# Shaping a nanobody around a mercury transporter's leucine

A leucine sits near the start of a helix, in the short stretch between two cysteines. It is the landmark of our site on the target, a mercury transporter from Campylobacter, of which this sequence may be one domain.

Target: MRKFIIILLFCSSVFANKTYEIKVDGMHCPLCTAMVRGAVLKVKGIIKARATLDDKMLRVEAEDSVEKQSILDAIATTGYKGEFIE

Starting nanobody: EVQLVESGGGVVQPGRSLRLSCAASGFTISKSSMHWVRQAPGKGLEWIGWIESDRTINYNPSLKSLVTISRDDSTNTLYLQMNSLRAEDTAIYYCARLVEESPDQEIQYWGKGTLVTVSS

Here is the predicted structure of the unmutated complex.
């Protein structure tokens, strides 16, 4: 009983996700944000993506193995250009 | 079933005008955010503009002097009027419906597009 609880706690701490903020200045419309978000979500290892018009930001949660360039390349398929923000 | 069918594309000479239609079925366009976008050969998608349910229209500033979006609610049809066409306006023109179900979930419905070729 108690050993299984300890094992579950250790398993839950194995996920090492990263959060990114990316400026996408070309997003000027609600469809634009939807397209950028959808393109990024197709990248393997992306967990969540949220695009907002007010600040033209894309916020991405991704597995540690995802390369930043893969995210930029996905954004570029929409015709927009992304820049990572620290 | 939601369907969007664009029509009115074809080959036109530079300087001419063209009106594209988007016939919508399976939903009421007057209650939706309706969009026009285009894709030129070898390029990414370029937004043209959108019309909101309250008839507010937003245009791409680079195109606003050349295009007019309108909507006929009685026929459930979206229109794009294009004037003074140039070779650079050659593209596949799409209409789209955007439905926001939640902050992290949008549904995009796309037509199949209509090709406009501007050639002398």
């Amino acid at each position: 009983m108690r050993k299984f609880i300890i094992i579950l706690l250790f398993c839950s701490s194995v996920f090492a996700n990263k959060t990114y903020e990316i400026k996408v200045d070309g997003m000027h419309c609600p469809l634009c944000t939807a397209m950028v978000r959808g393109a990024v979500l197709k990248v393997k290892g992306i967990i969540k993506a949220r695009a907002t018009l007010d600040d033209k930001m894309l916020r991405v949660e991704a597995e540690d193995s995802v390369e930043k360039q893969s995210i930029l390349d996905a954004i570029a398929t929409t015709g927009y250009k992304g820049e990572f923000i620290e | 079933e939601v369907q969007l069918v664009e029509s009115g594309g074809g080959v036109v000479q530079p300087g001419r005008s063209l009106r594209l239609s988007c016939a919508a079925s399976g939903f009421t366009i007057s209650k939706s955010s309706m969009h026009w976008v285009r894709q030129a050969p070898g390029k990414g998608l370029e937004w043209i503009g959108w019309i909101e349910s309250d008839r507010t229209i937003n245009y791409n500033p680079s195109l606003k002097s050349l295009v007019t979006i309108s909507r006929d609610d009685s026929t459930n049809t979206l229109y794009l009027q294009m004037n003074s066409l140039r070779a650079e306006d050659t593209a596949i023109y799409y209409c789209a419906r955007l439905v926001e179900e939640s902050p992290d979930q949008e549904i995009q419905y796309w037509g199949k597009g209509t090709l406009v070729t501007v050639s002398s």

Every structure and binding outcome here is predicted by computer rather than measured. Numbering runs sequentially along each chain, following no antibody scheme.

At the start, the binder's framework residues Leu45, Trp47 and Trp110 cover target His28, Cys29, Leu31, Cys32 and Met35. The first two binding loops, CDR1 and CDR2, meet the beginning of the helix, while CDR3 follows it to target Arg37. Every mutation is made in the binder, and each design is built from and compared with the incumbent, the best so far.

## Design 1: Arg35 and Arg106

What happens with arginine in place of both His35 and Glu106?

Result: The design is predicted to bind worse. In the incumbent, CDR1's His35 rests against target Pro30 and Leu31, and CDR3's Glu106 forms a salt bridge with target Arg37. Reversing that charge may cause repulsion, but the mutant has no reliable pose to inspect.

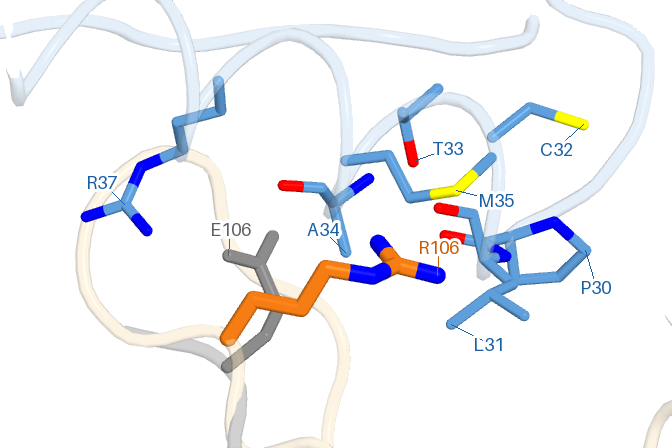
Arg106 overlaid on the earlier pose near target Ala34 and Arg37, with the old side chain gray, the new orange and target residues blue. Here and below, any dashes link polar atoms that lie close in one sampled model; only those that persist from model to model count as bonds in the text.

## Design 2: Glu104 and Arg108

How about glutamate in place of Asp104 and arginine in place of Gln108, both in CDR3?

Result: The predicted effect is negative. Asp104 has a backbone hydrogen bond with target Arg37; Gln108 touches target Leu31 and hydrogen-bonds to target Ala34's backbone. The new placement is uncertain, though arginine may dislike those nonpolar neighbors.

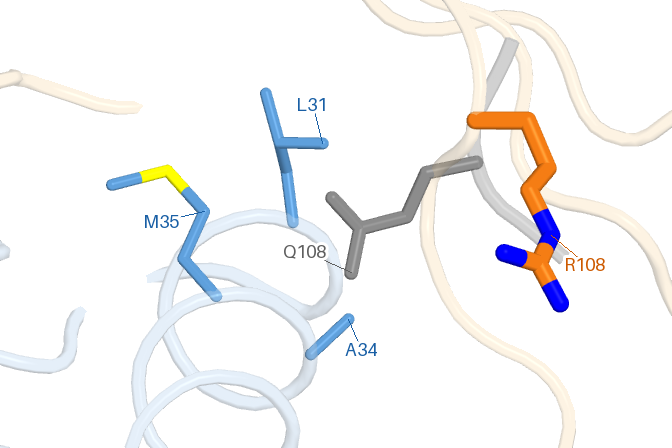
Arginine in place of Gln108, beside target Leu31, Ala34 and Met35.

## Design 3: Gln104, Val106 and Met108

What of glutamine in place of Asp104, valine in place of Glu106 and methionine in place of Gln108?

Result: Together they are predicted to impair binding. The original residues all make polar contacts with the target helix. Disturbing them together may cost too much, though no dependable model shows how.

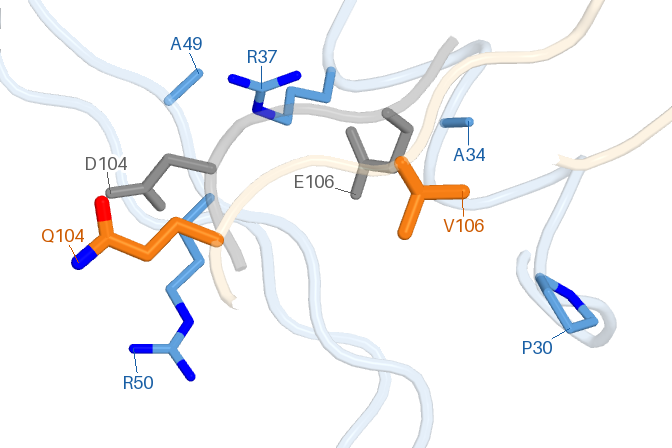
Val106 and Gln104 overlaid on the earlier pose, near target Ala34, Arg37 and Arg50.

## Design 4: Arg50 and Leu108

How does arginine in place of Trp50 fare with leucine in place of Gln108?

Result: This pair is predicted to diminish binding. CDR2's Trp50 lies across target His28, Cys29 and Pro30, and flexible arginine may substitute poorly for its broad ring. The pose is unresolved, and leucine's share is unknown.

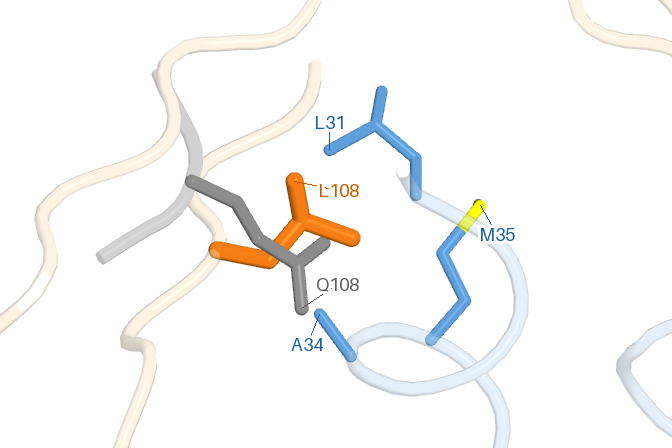
Leucine in place of Gln108, beside target Leu31, Ala34 and Met35.

## Design 5: Gln50 and Tyr108

And glutamine in place of Trp50, with tyrosine in place of Gln108?

Result: The mutations are predicted to be harmful. No trustworthy complex emerges. Position 50 again loses its ring, and tyrosine may crowd the target helix where glutamine fits.

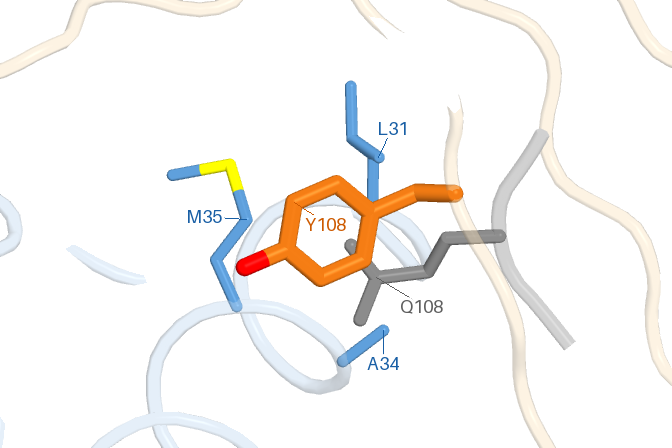
Tyrosine in place of Gln108, beside target Leu31, Ala34 and Met35.

## Design 6: Tyr35, Gly96 and Gln106

What follows from tyrosine in place of His35, glycine in place of Ala96 and glutamine in place of Glu106?

Result: The nanobody is predicted to bind worse. Ala96, at CDR3's base, only grazes target Leu31. A larger ring beside that leucine, or the lost salt bridge, might be responsible, but the geometry is uncertain.

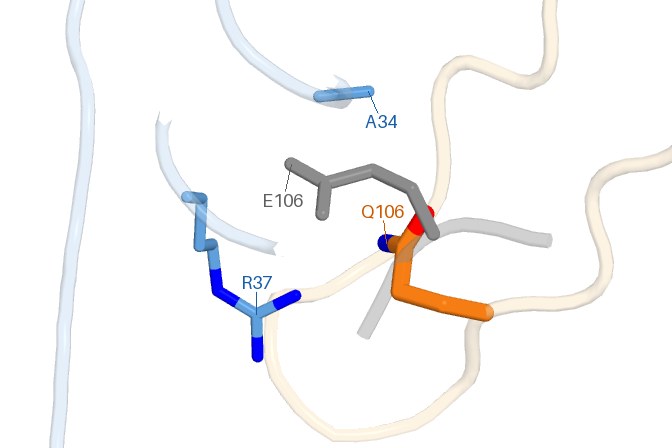
Gln106 overlaid on the earlier pose, near target Ala34 and Arg37.

## Design 7: Asp98, Ala103 and Thr106

What about aspartate in place of Leu98, alanine in place of Pro103 and threonine in place of Glu106?

Result: These CDR3 mutations are predicted to impair binding. Leu98 nestles against target Pro30 and Leu31, while Pro103 merely brushes target Arg50. Burying a charge at 98 is a plausible cost, with no settled pose to confirm it.

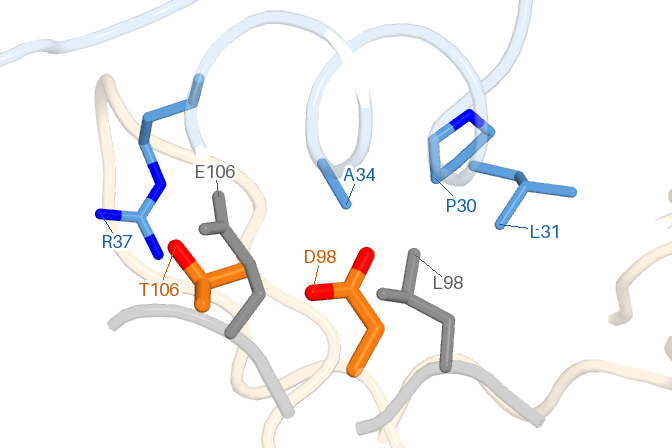
Thr106 and Asp98 with target Pro30, Leu31, Ala34 and Arg37.

## Design 8: Ile98 and Leu103

What do you expect from isoleucine in place of Leu98 and leucine in place of Pro103?

Result: The predicted effect is negative. The binder cannot be placed reliably. Isoleucine branches nearer the backbone and may fit target Pro30 and Leu31 less well, or losing proline may loosen the loop.

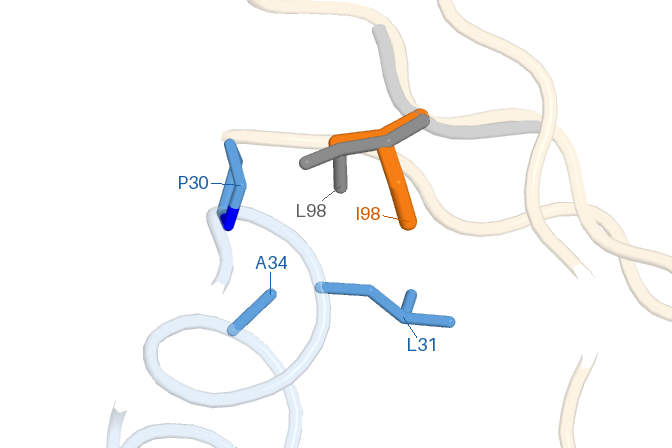
Ile98 overlaid on the earlier pose, near target Pro30, Leu31 and Ala34.

## Design 9: Tyr50 and Asp105

How about tyrosine in place of Trp50 and aspartate in place of Gln105?

Result: The pair is predicted to be harmless, and the incumbent stays. Tyrosine keeps target Cys29 and Pro30 but loses target His28, suggesting a smaller ring can serve here. CDR3's position 105 still only skims target Arg37, while binder Asp104 gains a salt bridge with target Arg50.

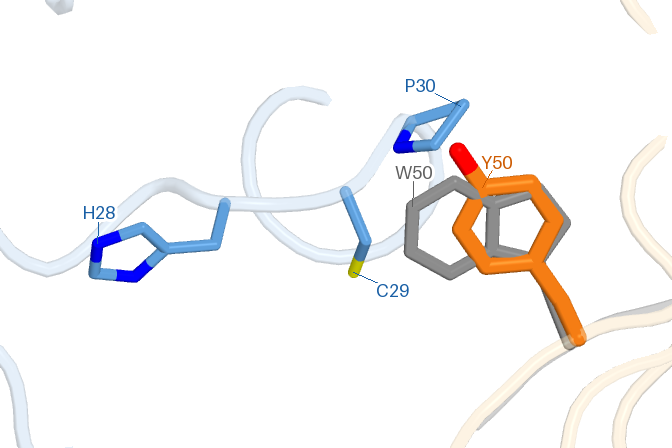
Tyrosine in place of Trp50, beside target His28, Cys29 and Pro30.

## Design 10: Leu105 and Gln106

What comes of leucine in place of Gln105 and glutamine in place of Glu106?

Result: Predicted binding is about the same, so neither is kept. Leu105 hardly reaches the target. Gln106 stays against target Ala34 and trades the salt bridge with target Arg37 for a hydrogen bond, so the charge appears dispensable. Binder Trp50 loses contact with target His28.

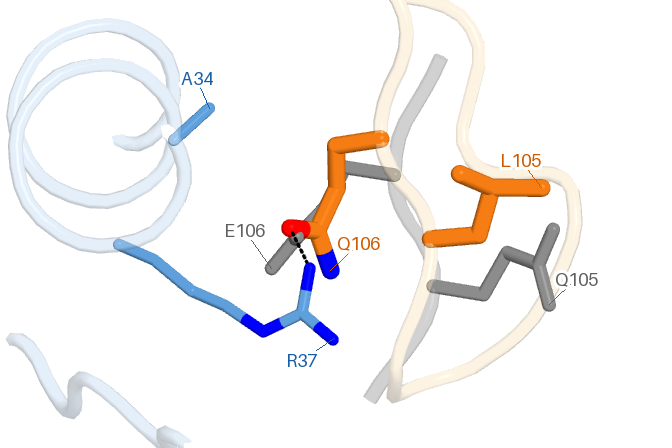
Gln106 and Leu105 with target Ala34 and Arg37.

## Design 11: Met35, Gln104 and Val108

What of methionine in place of His35, glutamine in place of Asp104 and valine in place of Gln108?

Result: The trio is predicted to diminish binding. It removes a ring beside target Leu31, an acid near target Arg37 and the amide bonded to target Ala34. Without a credible pose, the cause stays open.

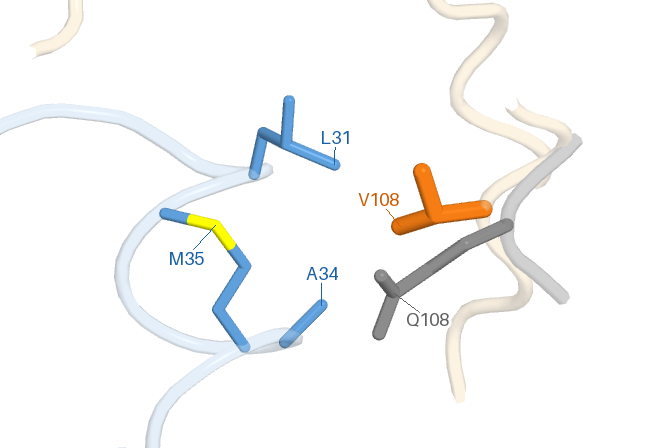
Val108 overlaid on the earlier pose, near target Leu31, Ala34 and Met35.

## Design 12: Ser28, Asn106 and Ile108

What happens with serine in place of Thr28, asparagine in place of Glu106 and isoleucine in place of Gln108?

Result: This design is predicted to bind better and becomes the incumbent. Ile108 gives up glutamine's hydrogen bond but touches target Met35 as well as Leu31 and Ala34, and binder Ala96 settles against target Leu31. Asn106 keeps target Ala34 without the salt bridge, Trp50 leaves target His28, and CDR1's position 28 has no steady contact either way. Fuller nonpolar packing plausibly outweighs the losses, though no mutation is isolated.

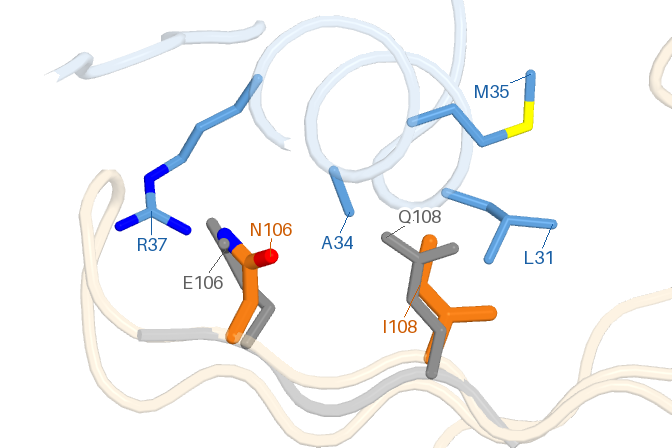
Ile108 and Asn106 with target Leu31, Ala34, Met35 and Arg37.

## Design 13: Asn50, Met103 and Asp105

And asparagine in place of Trp50, methionine in place of Pro103 and aspartate in place of Gln105?

Result: The combination is predicted to be harmful. In this incumbent, Pro103 lies against target Arg50 and Thr52, bonding backbone to backbone with target Ala51. Disrupting that strand contact or removing Trp50's ring could explain it; the mutant's arrangement is unclear.

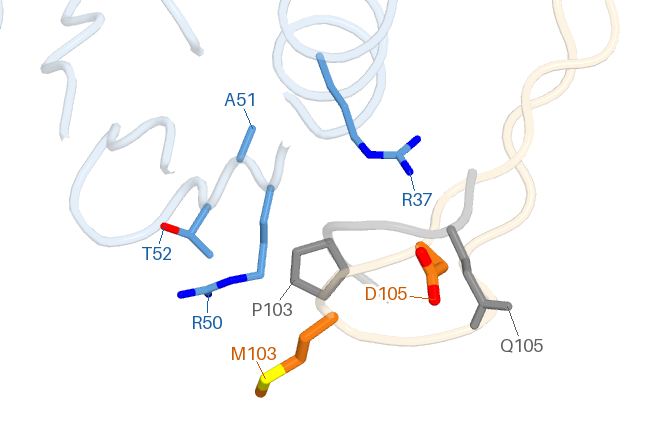
Met103 and Asp105 with target Arg37, Arg50, Ala51 and Thr52.

## Design 14: Tyr100 and Asp105

How does tyrosine in place of Glu100 fare with aspartate in place of Gln105?

Result: The pair is predicted to boost binding greatly, and both carry forward. In CDR3, Glu100 grazes target Pro30 and Thr33, whereas Tyr100 grazes target Thr33 and Ala51. Position 105 remains at the fringe of target Arg37. Moving a negative charge toward that arginine may help, but such faint contacts do not explain so large a gain.

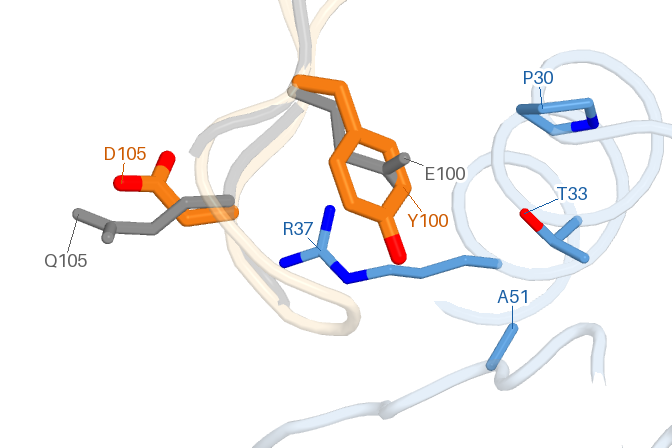
Tyr100 and Asp105 with target Pro30, Thr33, Arg37 and Ala51.

## Design 15: Arg98 and Met100

What about arginine in place of Leu98 and methionine in place of Tyr100?

Result: The predicted effect is strongly negative. No convincing pose appears. Like aspartate earlier, arginine may be unwelcome against nonpolar target Pro30 and Leu31, although losing tyrosine could also matter.

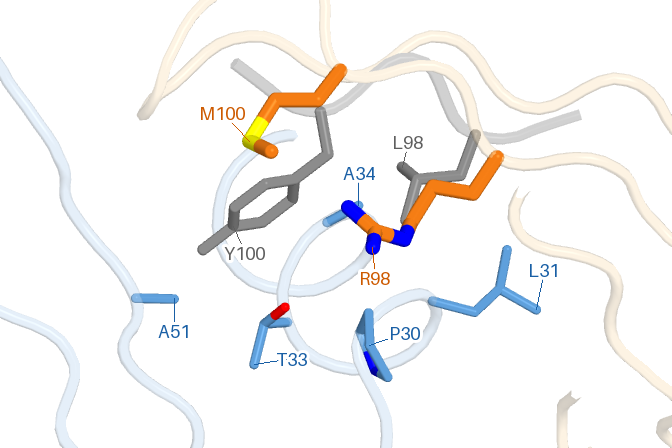
Arg98 and Met100 with target Pro30, Leu31, Thr33 and Ala51.

## Design 16: Tyr50 and His105

What do you expect from tyrosine in place of Trp50 and histidine in place of Asp105?

Result: The design is predicted to bind far worse. Tyr50 retains target Cys29 and Pro30, and His105 now leans on and hydrogen-bonds to target Arg37. However, Pro103 loses its bond to target Ala51 and its contact with target Thr52, and Asn106 leaves target Ala34. Since design 9 tolerates Tyr50, suspicion falls on His105 shifting the loop, without proof.

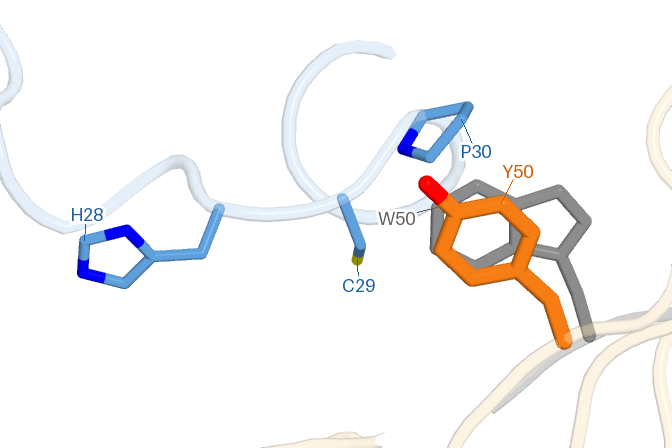
Tyrosine in place of Trp50, beside target His28, Cys29 and Pro30.

## Design 17: Gln50 and Ile98

What follows from glutamine in place of Trp50 and isoleucine in place of Leu98?

Result: They are predicted to impair binding severely. Both original residues press against target Pro30, so its cover may suffer twice over. The new contacts cannot be assigned.

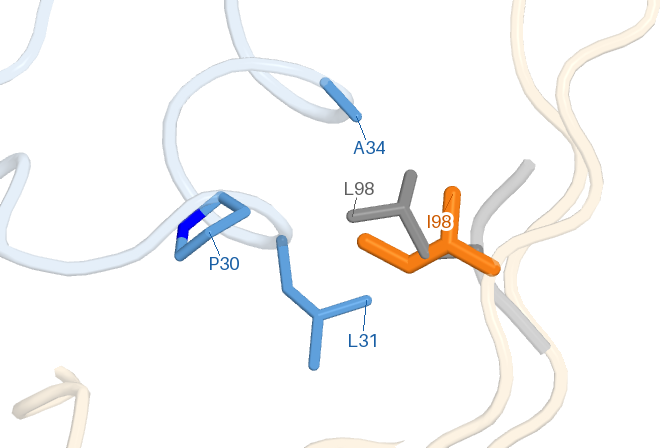
Isoleucine in place of Leu98, beside target Pro30, Leu31 and Ala34.

## Design 18: Asp32 and Thr53

How about aspartate in place of Ser32, in CDR1, and threonine in place of Ser53, in CDR2?

Result: These mutations are predicted to improve binding and join the incumbent. Neither position steadily touches the target, before or after, though Asn106 gains a backbone hydrogen bond with target Arg37. An indirect effect on loop shape is possible; the contacts leave the cause unexplained.

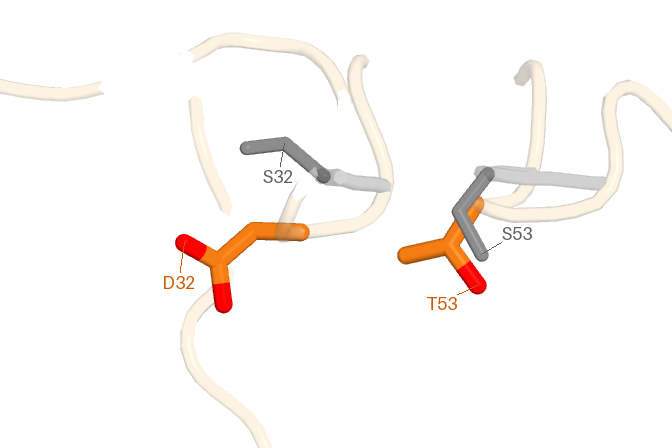
Asp32 and Thr53, with no target residue near enough to draw.

## Design 19: Met35, Phe103 and Phe104

What comes of methionine in place of His35 and phenylalanine in place of both Pro103 and Asp104?

Result: The set is predicted to diminish binding sharply. In the incumbent, His35 touches target Leu31, Pro103 holds the target strand, and Asp104 spans target Arg37 and Arg50. Bulky rings may distort this turn, but no firm pose shows it.

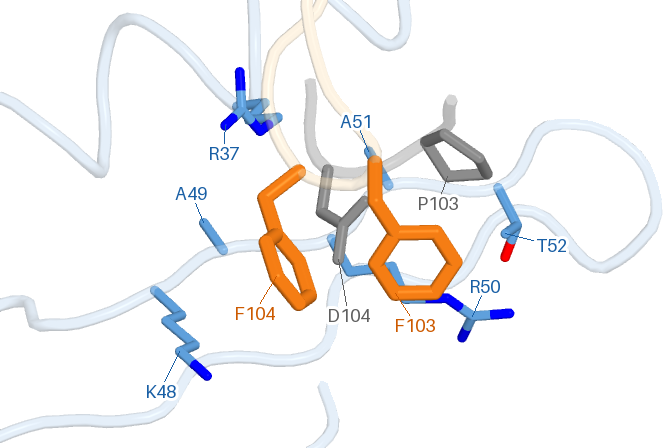
Phe103 and Phe104 overlaid on the earlier pose, near target Arg37, Arg50, Ala51 and Thr52.

## What does this target want?

The overall best is design 18, predicted to bind far better than the start, with a confidently modelled interface. It carries Ser28, Asp32, Thr53, Tyr100, Asp105, Asn106 and Ile108.

Final sequence: EVQLVESGGGVVQPGRSLRLSCAASGFSISKDSMHWVRQAPGKGLEWIGWIETDRTINYNPSLKSLVTISRDDSTNTLYLQMNSLRAEDTAIYYCARLVYESPDDNIIYWGKGTLVTVSS

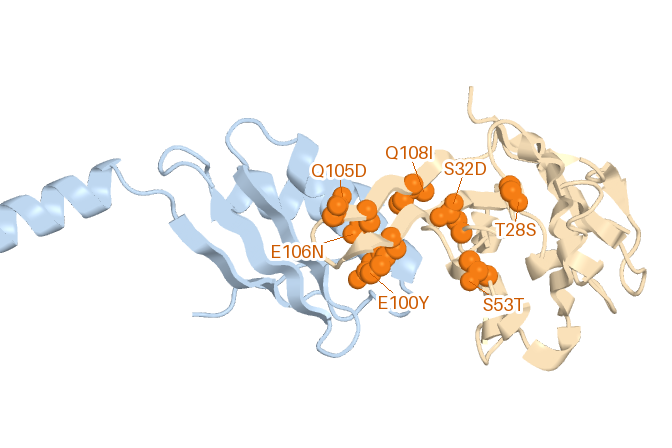
The whole final complex, target pale blue and binder pale orange, with side chains that differ from the start as orange spheres.

The predictions favor a snug, largely nonpolar enclosure for target Leu31, built from binder His35, Ala96, Leu98, Ile108 and Trp110, with Leu45 helping to cover target Met35. They favor aromatic rings at binder positions 47 and 50, over the target's cysteines and Pro30.

Along CDR3, they favor proline at 103 against the target strand, aspartate at 104 between the target arginines, and a polar residue at 106, where neutral asparagine finally hydrogen-bonds to target Arg37. Tyr100 with Asp105, and Asp32 with Thr53, are predicted to be helpful as pairs despite little or no direct contact.

The predictions disfavor designs with a charge or isoleucine at 98, a nonaromatic residue at 50, or replacements for His35, Pro103 or Asp104. Nor does hydrophobicity at 108 guarantee a gain: designs with leucine, methionine or valine there are predicted to bind worse. Because every design combines mutations, each of these preferences remains an inference.